Mutating a minibinder against a polyhydroxyalkanoic acid system protein

The target is a polyhydroxyalkanoic acid system family protein from Sphingomonadales, or possibly one domain of it. Every structure and every change in binding described here comes from prediction, not measurement.

Target sequence: MEITVPHDLGRAEAKRQLEAGLPKLEQHIPGGGSLTSNFVSDDMLQLEINAMGQRIPVAIRIEDDRLDAEVSVPVFLKMMRGQIADFVKVSAEKMLQKP

Starting binder: EEEEEEEEEKELVKMFFQMRRESIPILLIAAALAKSLGGDRELRRLLKRLIREIAKYFRRIARAVKKRIENEELEEGREEFEEELEEIEELVKQ

Here is the predicted structure of the unmutated complex.
């Protein structure tokens, strides 16, 4: 599933905002969960979120005027793609607005 | 015929537990994300909507299965899933 999140920060500032927000996300994952992040290039961020034994990969391409996120959705949640996409888009928008 | 029906029932029960197994981690991550952004009101509303839609879909499957089989393990799993969904919704209220 691919989600596009527009922004007007520029690539460098969007990257800084993501780097600031992801550690805060990890702090709130219930015990036994974790988040790892790795920039595979200057504009490509690979996330792996672990919760309750499930591993959820997220790939984010950072552009000057948008984020292009790719999120794998389990087969049975395919019907919920719209609701999941709405949640991801709004959460990314708010993360990019911080402080 | 009876073997084929028993196999179908086994697959339906397996589907139930797979739906639960795949839903809960995603909802927990969504709740964590909402909390990390200050318990944002819009994100909490969207999370509640996502939980409601998953619960609605799960109930539809449960009703269809219940017409075909009576399975105590399935009823216990359904009740546990409903409780887990309520707990996740409570996490974002804190």
């Amino acid at each position: 599933m691919e989600i596009t999140v527009p922004h007007d920060l520029g690539r460098a500032e969007a990257k800084r905002q993501l780097e600031a927000g992801l550690p805060k996300l990890e702090q709130h994952i219930p015990g036994g969960g974790s988040l790892t992040s790795n920039f595979v290039s200057d504009d490509m961020l690979q996330l792996e979120i672990n919760a309750m034994g499930q591993r959820i990969p997220v790939a984010i391409r950072i552009e000057d005027d948008r984020l292009d996120a790719e999120v794998s959705v389990p087969v049975f949640l395919k019907m919920m793609r719209g609701q999941i996409a709405d949640f991801v888009k709004v959460s990314a928008e708010k993360m990019l607005q911080k402080p | 015929e009876e073997e084929e029906e028993e196999e179908e029932e086994k697959e339906l029960v397996k589907m139930f537990f797979q739906m639960r197994r795949e839903s809960i981690p995603i909802l927990l991550i969504a709740a964590a994300l909402a909390k990390s952004l200050g318990g944002d009101r819009e994100l909490r509303r969207l999370l509640k909507r996502l939980i409601r839609e998953i619960a609605k879909y799960f109930r539809r499957i449960a009703r269809a299965v219940k017409k075909r089989i009576e399975n105590e393990e399935l009823e216990e799993g359904r009740e546990e899933f409903e409780e887990e969904l309520e707990e996740i919704e409570e996490l974002v209220k804190q």

The binder is a 94-residue helical protein. Its first helix runs from the target's loop at P74 and F76, past strand residues I49, A51 and I56, to helical residues L25 and H28. Its second helix lies along the target from M79 to K94, and binder D40 and E42 form salt bridges with target K94. Each step mutates the parent sequence, meaning the best binder so far, and is compared with it. Mutated residues always belong to the binder.

1. P25→A + A62→V. Binder P25 rests on target A51, M52 and Q54, while A62 has no steady target contact. After these mutations, the binder is predicted to bind tighter. A25 keeps target A51 and Q54, V62 stays off the interface, and binder Q18 gains a hydrogen bond to target Q54. Replacing proline restores a backbone NH and may let the first helix settle better, though neither mutation is tested alone. Both pass into the parent sequence.

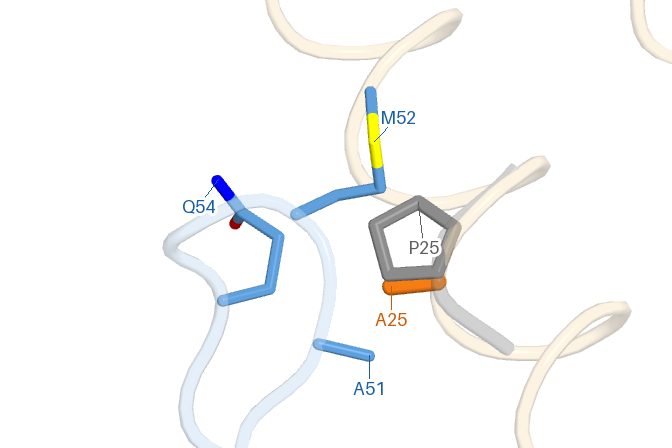
P25→A beside target A51, M52 and Q54, with the old side chain gray, the new one orange and target residues blue. Throughout, dashed lines are the polar contacts of just the one model drawn; the text counts only contacts that most of the models share.

2. D40→L + E84→K. Binder D40, in a loop, forms a salt bridge with target K94, and E84, in the third helix, grazes target M52. Given this pair, the model would expect diminished binding. L40 still touches target K94 but cannot pair with its charge, and binder E42 loses its bridge too. K84 makes no steady contact. The lost charge pairing is a plausible cause, and the parent sequence stays.

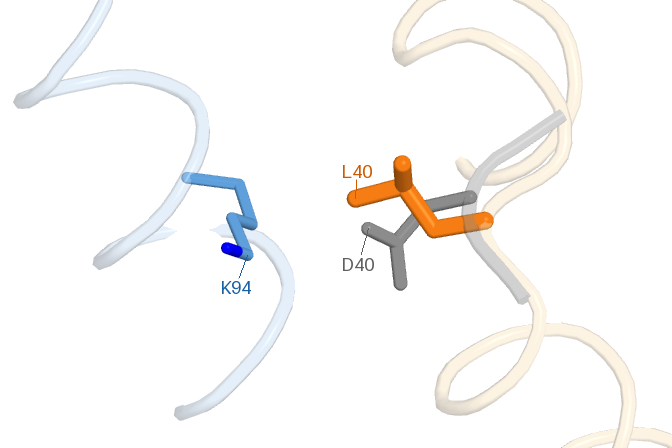
D40→L next to target K94.

3. M19→F + E53→G. Binder M19 lies against target F76, and E53 only brushes target M80 and Q83. As far as binding the target goes, the pair is predicted to be neutral. F19 reaches both target F76 and L77, while G53 remains marginal. One sizeable hydrophobic side chain can apparently stand in for another at 19. Neither mutation is kept.

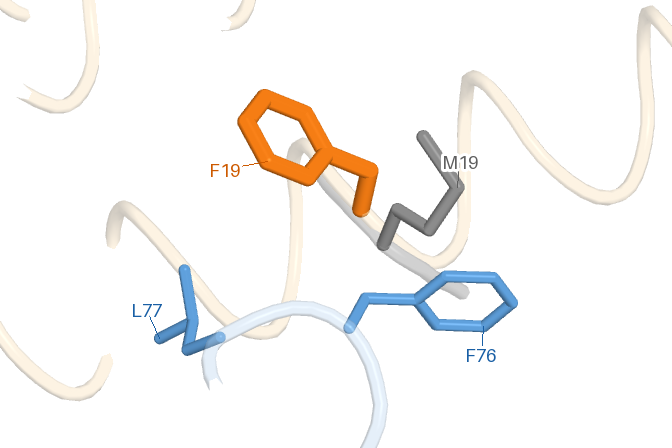
M19→F with target F76 and L77.

4. A25→G + A30→P + I54→F. Binder A25 touches target A51 and Q54, A30 touches target F87, and I54 touches target L77 and M80. In this variant, predicted recognition of the target is poorer than in the parent sequence. P30 keeps its contact and F54 adds target I84, but G25 scarcely reaches the target. Glycine and proline both tend to destabilize helices, which may outweigh the extra packing.

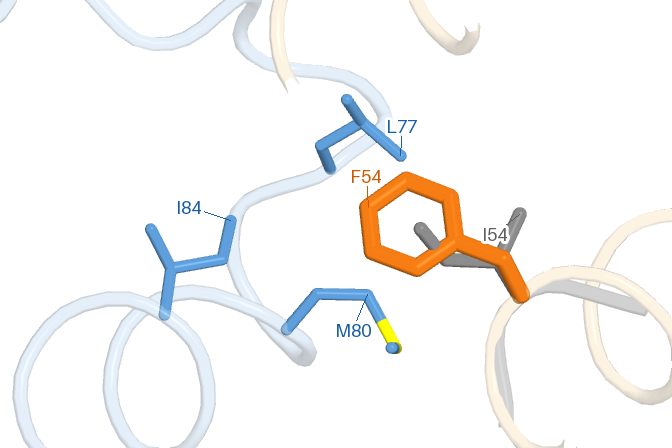
I54→F among target L77, M80 and I84.

5. M19→W + L28→W + I29→S. Binder M19 meets target F76, L28 meets target P30 and M52, and I29 sits on target I49, A51 and I56. Should the binder carry all three, its affinity is expected to fall. The tryptophans keep the old contacts, and W19 adds a hydrogen bond to the backbone of target F76. Small, polar S29 leaves the hydrophobic strand patch almost uncovered, a likely cost, although the bulky rings may contribute.

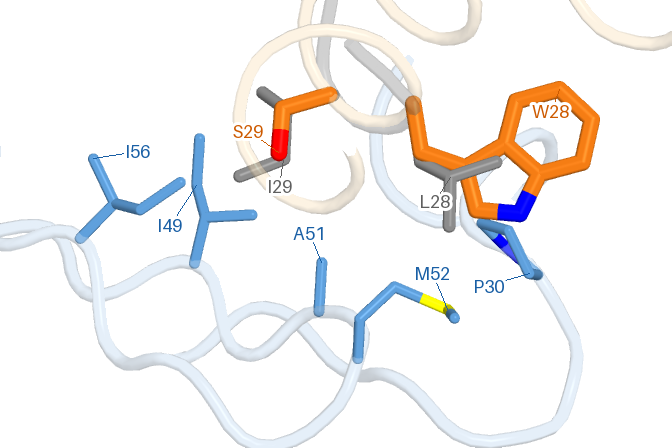
I29→S and L28→W with target P30, I49, A51, M52 and I56.

6. S36→V + E53→Y. Binder S36 touches target K24, and E53 lies just within reach of target M80 and Q83. The double variant is predicted to bind the target worse. V36 adds target H28 and Y53 leans on target Q83, while binder I29 loses target I56. These contacts do not clearly explain the decline.

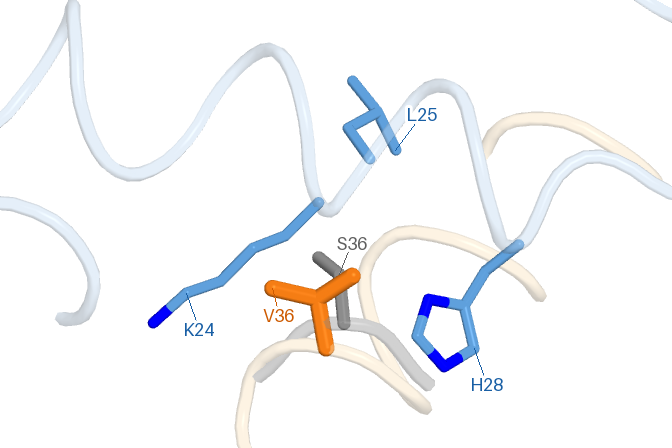
S36→V near target K24, L25 and H28.

7. L37→V + E53→D + E84→D. Binder L37 contacts target S91, K94 and M95, E53 skims target M80 and Q83, and E84 skims target M52. After these mutations, the binder is expected to bind about as before. V37 gives up target S91 but holds K94 and M95, D53 settles on target M80, and D84 has no steady partner. A smaller hydrophobic residue seems adequate at 37. The parent sequence is unchanged.

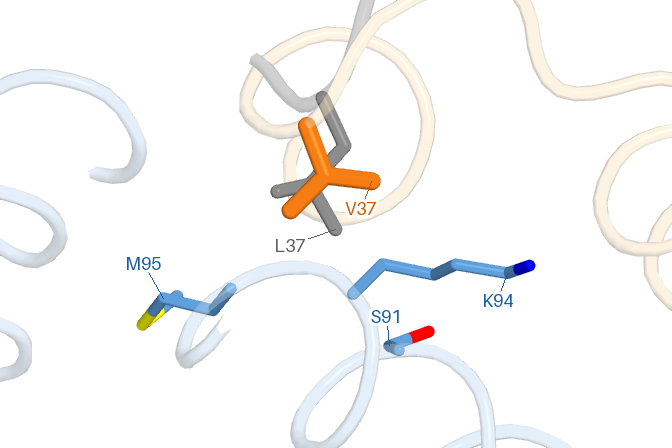
L37→V against target S91, K94 and M95.

8. A25→M + L37→N. Binder A25 faces target A51 and Q54, and L37 faces target S91, K94 and M95. Given this pair, the model would expect weaker binding. M25 spreads onto target M52 and I56, but binder Q18 loses its hydrogen bond to target Q54. N37 hydrogen bonds to the backbone of target S91 and M95 in place of packing against them. Crowding at 25 or lost hydrophobic cover at 37 could be responsible.

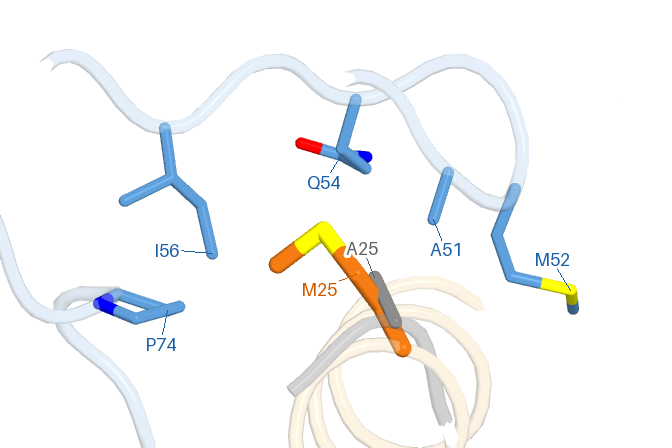
A25→M with target A51, M52, Q54, I56 and P74.

9. A30→R + L43→E + E84→F. Binder A30 and L43 both contact target F87, with L43 also reaching target V90, S91 and K94. Binder E84 hardly meets target M52. For binding the target, this combination is predicted to be severely detrimental. No reliable bound arrangement emerges, so there are no new contacts to read. Placing charged side chains against the nonpolar ring of target F87 is a likely cause.

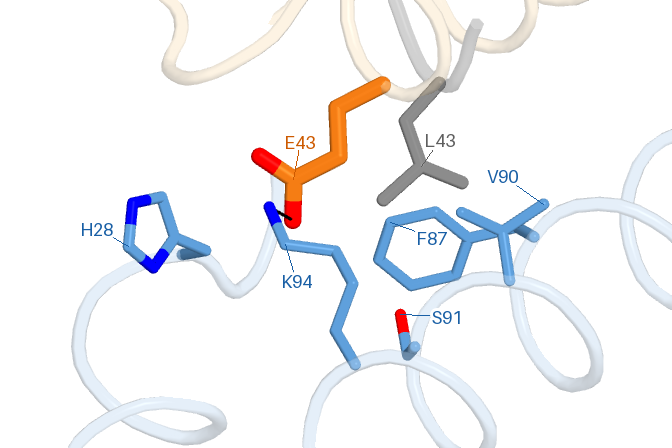
L43→E with target H28, F87, V90, S91 and K94.

10. Y57→F + F58→V. Binder Y57 lies on target M79 and M80, while F58 has no steady target contact. In this variant, predicted recognition about equals that of the parent sequence. F57 keeps both methionines and adds target F76, and V58 stays clear of the target. The tyrosine hydroxyl appears dispensable. Neither mutation is carried forward.

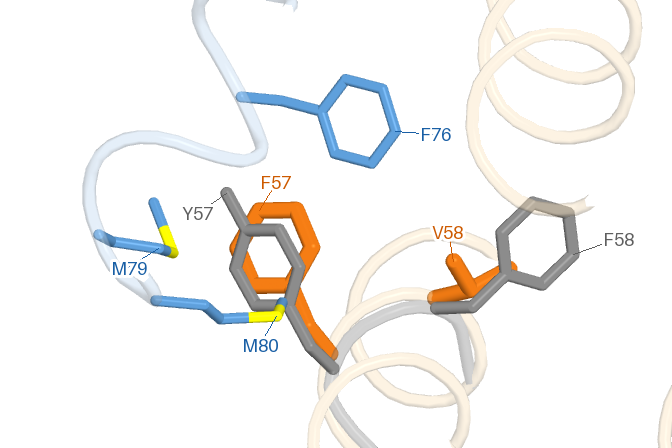
Y57→F and F58→V near target F76, M79 and M80.

11. I29→V + E53→D + Y57→H. Binder I29 covers target I49, A51 and I56, E53 brushes target M80 and Q83, and Y57 rests on target M79 and M80. Should the binder carry these mutations, its affinity is expected to rise. V29 keeps only target I49. D53 packs against target M80 and Q83 and hydrogen bonds to the latter. H57 touches target F76 and M80 and hydrogen bonds to the F76 backbone, while binder L47 and L50 gain target F87.

The new polar bonds may seat the second helix better. However, D53 also appears in the neutral step 7, and no mutation can be credited alone. All three join the parent sequence.

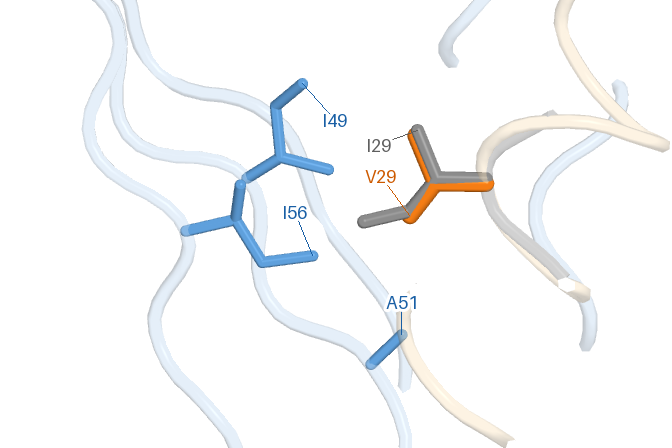
I29→V over target I49, A51 and I56.

12. M19→G + E22→D + L28→A. Binder M19 touches target F76, E22 touches target Q54, P74 and F76, and L28 touches target P30 and M52. The triple variant is computed to bind the target worse. G19 nearly loses target F76, D22 retains only target P74, and A28 keeps its partners with a much smaller side chain. Trimming all three probably removes useful packing from the first helix.

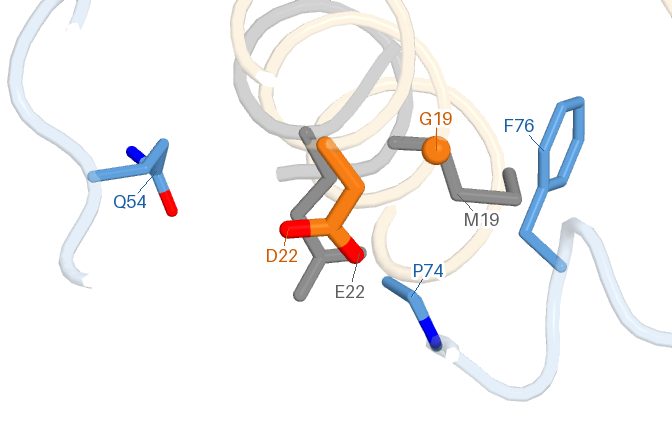
E22→D and M19→G beside target Q54, P74 and F76.

13. E22→D + L33→T. Binder E22 spans target Q54, P74 and F76, and L33 nestles among target L25, F87 and S91. After these mutations, the binder is predicted to bind more loosely. D22 again reaches only target P74, and T33 only target F87. Both sites may need the longer side chain, and threonine also brings a hydroxyl into a largely nonpolar spot.

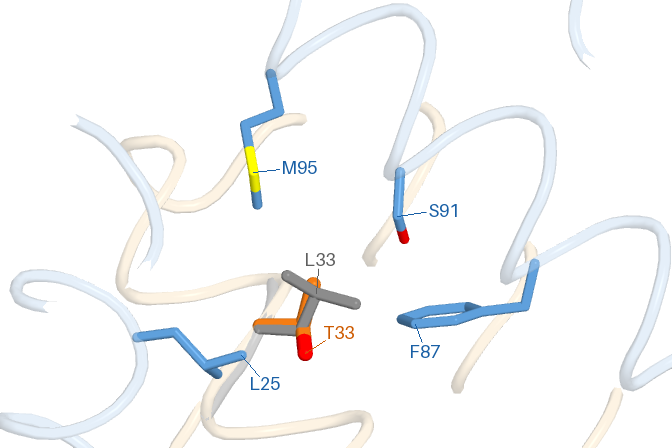
L33→T among target L25, F87, S91 and M95.

14. M19→G + L28→A. Binder M19 sits against target F76, and L28 against target P30 and M52. Given these two mutations, the model would expect diminished binding. A28 holds its partners, but G19 makes only glancing contact with target F76, and binder E22 loses that ring too. This is step 12 without E22→D, so the pair suffices for a predicted loss, perhaps through thinner hydrophobic cover or glycine's flexibility.

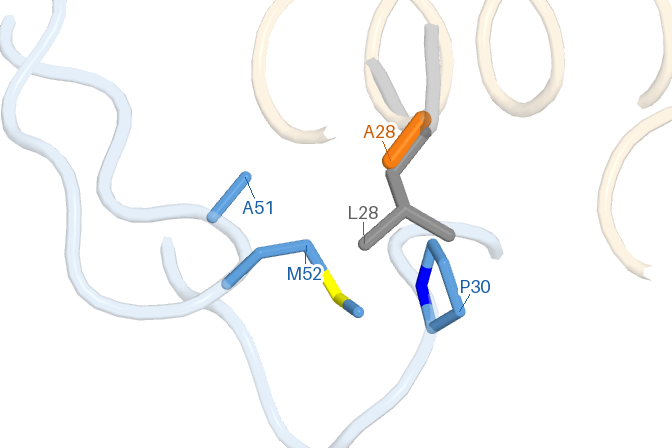
L28→A near target P30, A51 and M52.

15. R21→K + L47→F + L50→F. Binder R21 contacts target Q54, L47 contacts target F87, and L50 contacts target Q83, I84 and F87. As far as binding goes, the set is predicted to be strongly detrimental. K21 and F47 keep their partners, but F50 shifts to target M80 and I84, and binder D53 and H57 both lose M80. The rigid rings may be too bulky for the second helix to lie properly.

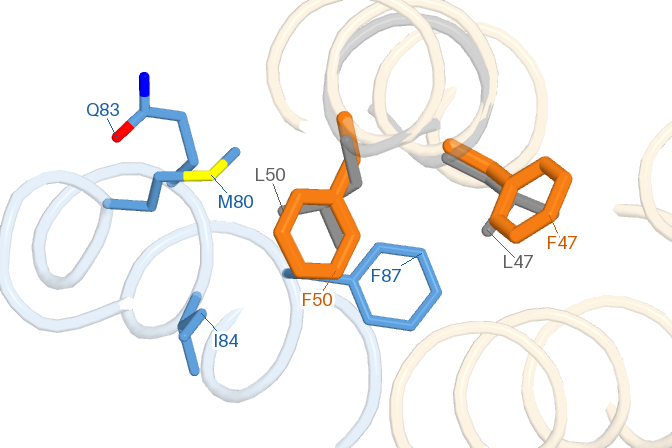
L50→F and L47→F with target M80, Q83, I84 and F87.

16. A32→T + D40→E. Binder A32 sits against target H28 and I29, and D40 bridges to target K94. In this variant, predicted recognition is far poorer than in the parent sequence. T32 touches target L25 instead, E40 makes no steady contact, and binder E42 also loses its bridge to target K94. Keeping the negative charge does not preserve the pairing here. The longer acid, or a branched residue in alanine's place, may shift the binder.

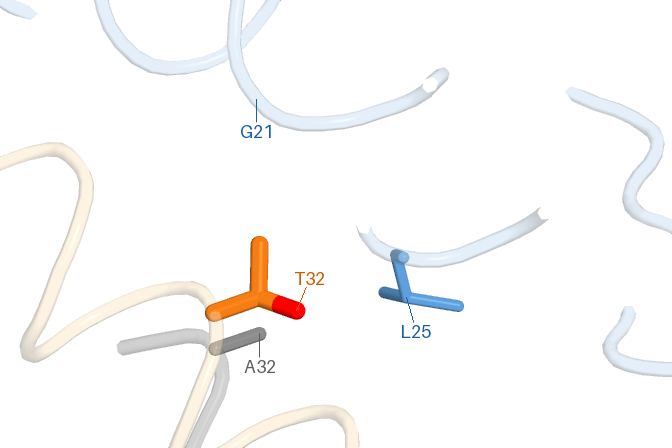
A32→T with target G21 and L25, the old binder being laid onto the new pose.

17. L33→Q + D40→A. Binder L33 fits among target L25, F87 and S91, and D40 pairs with target K94. Should the binder carry both mutations, its affinity is expected to fall sharply. The complex can no longer be modelled with confidence. A polar amide at a hydrophobic site and the removal of a salt-bridging acid are both plausible causes, consistent with steps 2 and 13.

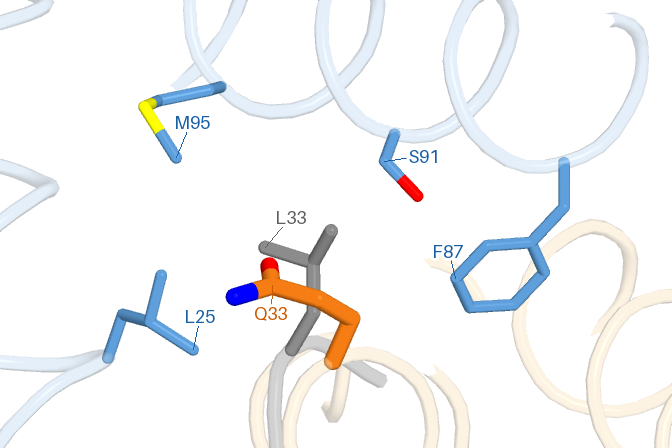
L33→Q with target L25, F87, S91 and M95, the variant being laid onto the earlier design's pose.

The best design overall comes from step 11 and carries P25→A + I29→V + E53→D + Y57→H + A62→V. It is predicted to bind far better than the starting design, with a confidently modelled interface.

Final binder: EEEEEEEEEKELVKMFFQMRRESIAILLVAAALAKSLGGDRELRRLLKRLIRDIAKHFRRIVRAVKKRIENEELEEGREEFEEELEEIEELVKQ

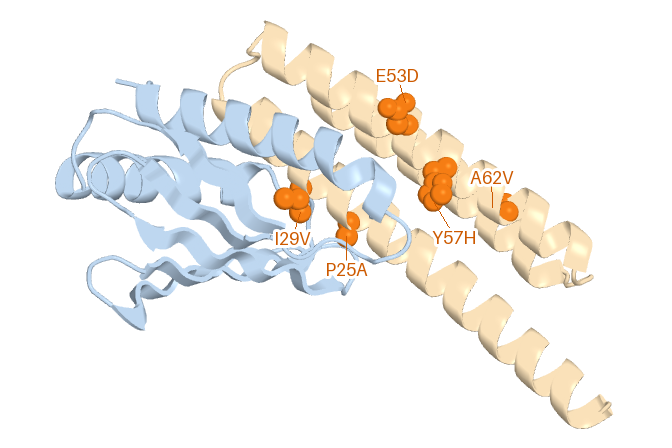
The whole final complex, with the target pale blue, the binder pale orange and side chains that differ from the start as orange spheres.

Because mutations come in groups, the preference at any one position is an inference. The predictions favor a hydrophobic center around target F87, formed by binder A30, L33, L43, L47 and L50. Variants that put charged or polar residues at 30, 33 or 43, or phenylalanines at 47 and 50, all fare worse. At the end of this patch, the predictions favor aspartate at binder 40, working with E42 to hold target K94, and leucine or valine at binder 37.

Along the first helix, the predictions favor alanine at binder 25 and 32, and a branched hydrophobic residue at 29 over target I49. They also favor substantial side chains on the target's loops: methionine or phenylalanine at binder 19, glutamate at 22 and leucine at 28. Hydrogen bonds edge the interface, from binder Q18 to target Q54, binder D53 to target Q83, and binder H57 to the backbone of target F76. The predictions weigh against glycine or proline in the first helix, polar replacements at hydrophobic sites, and added bulk where a smaller residue already fits.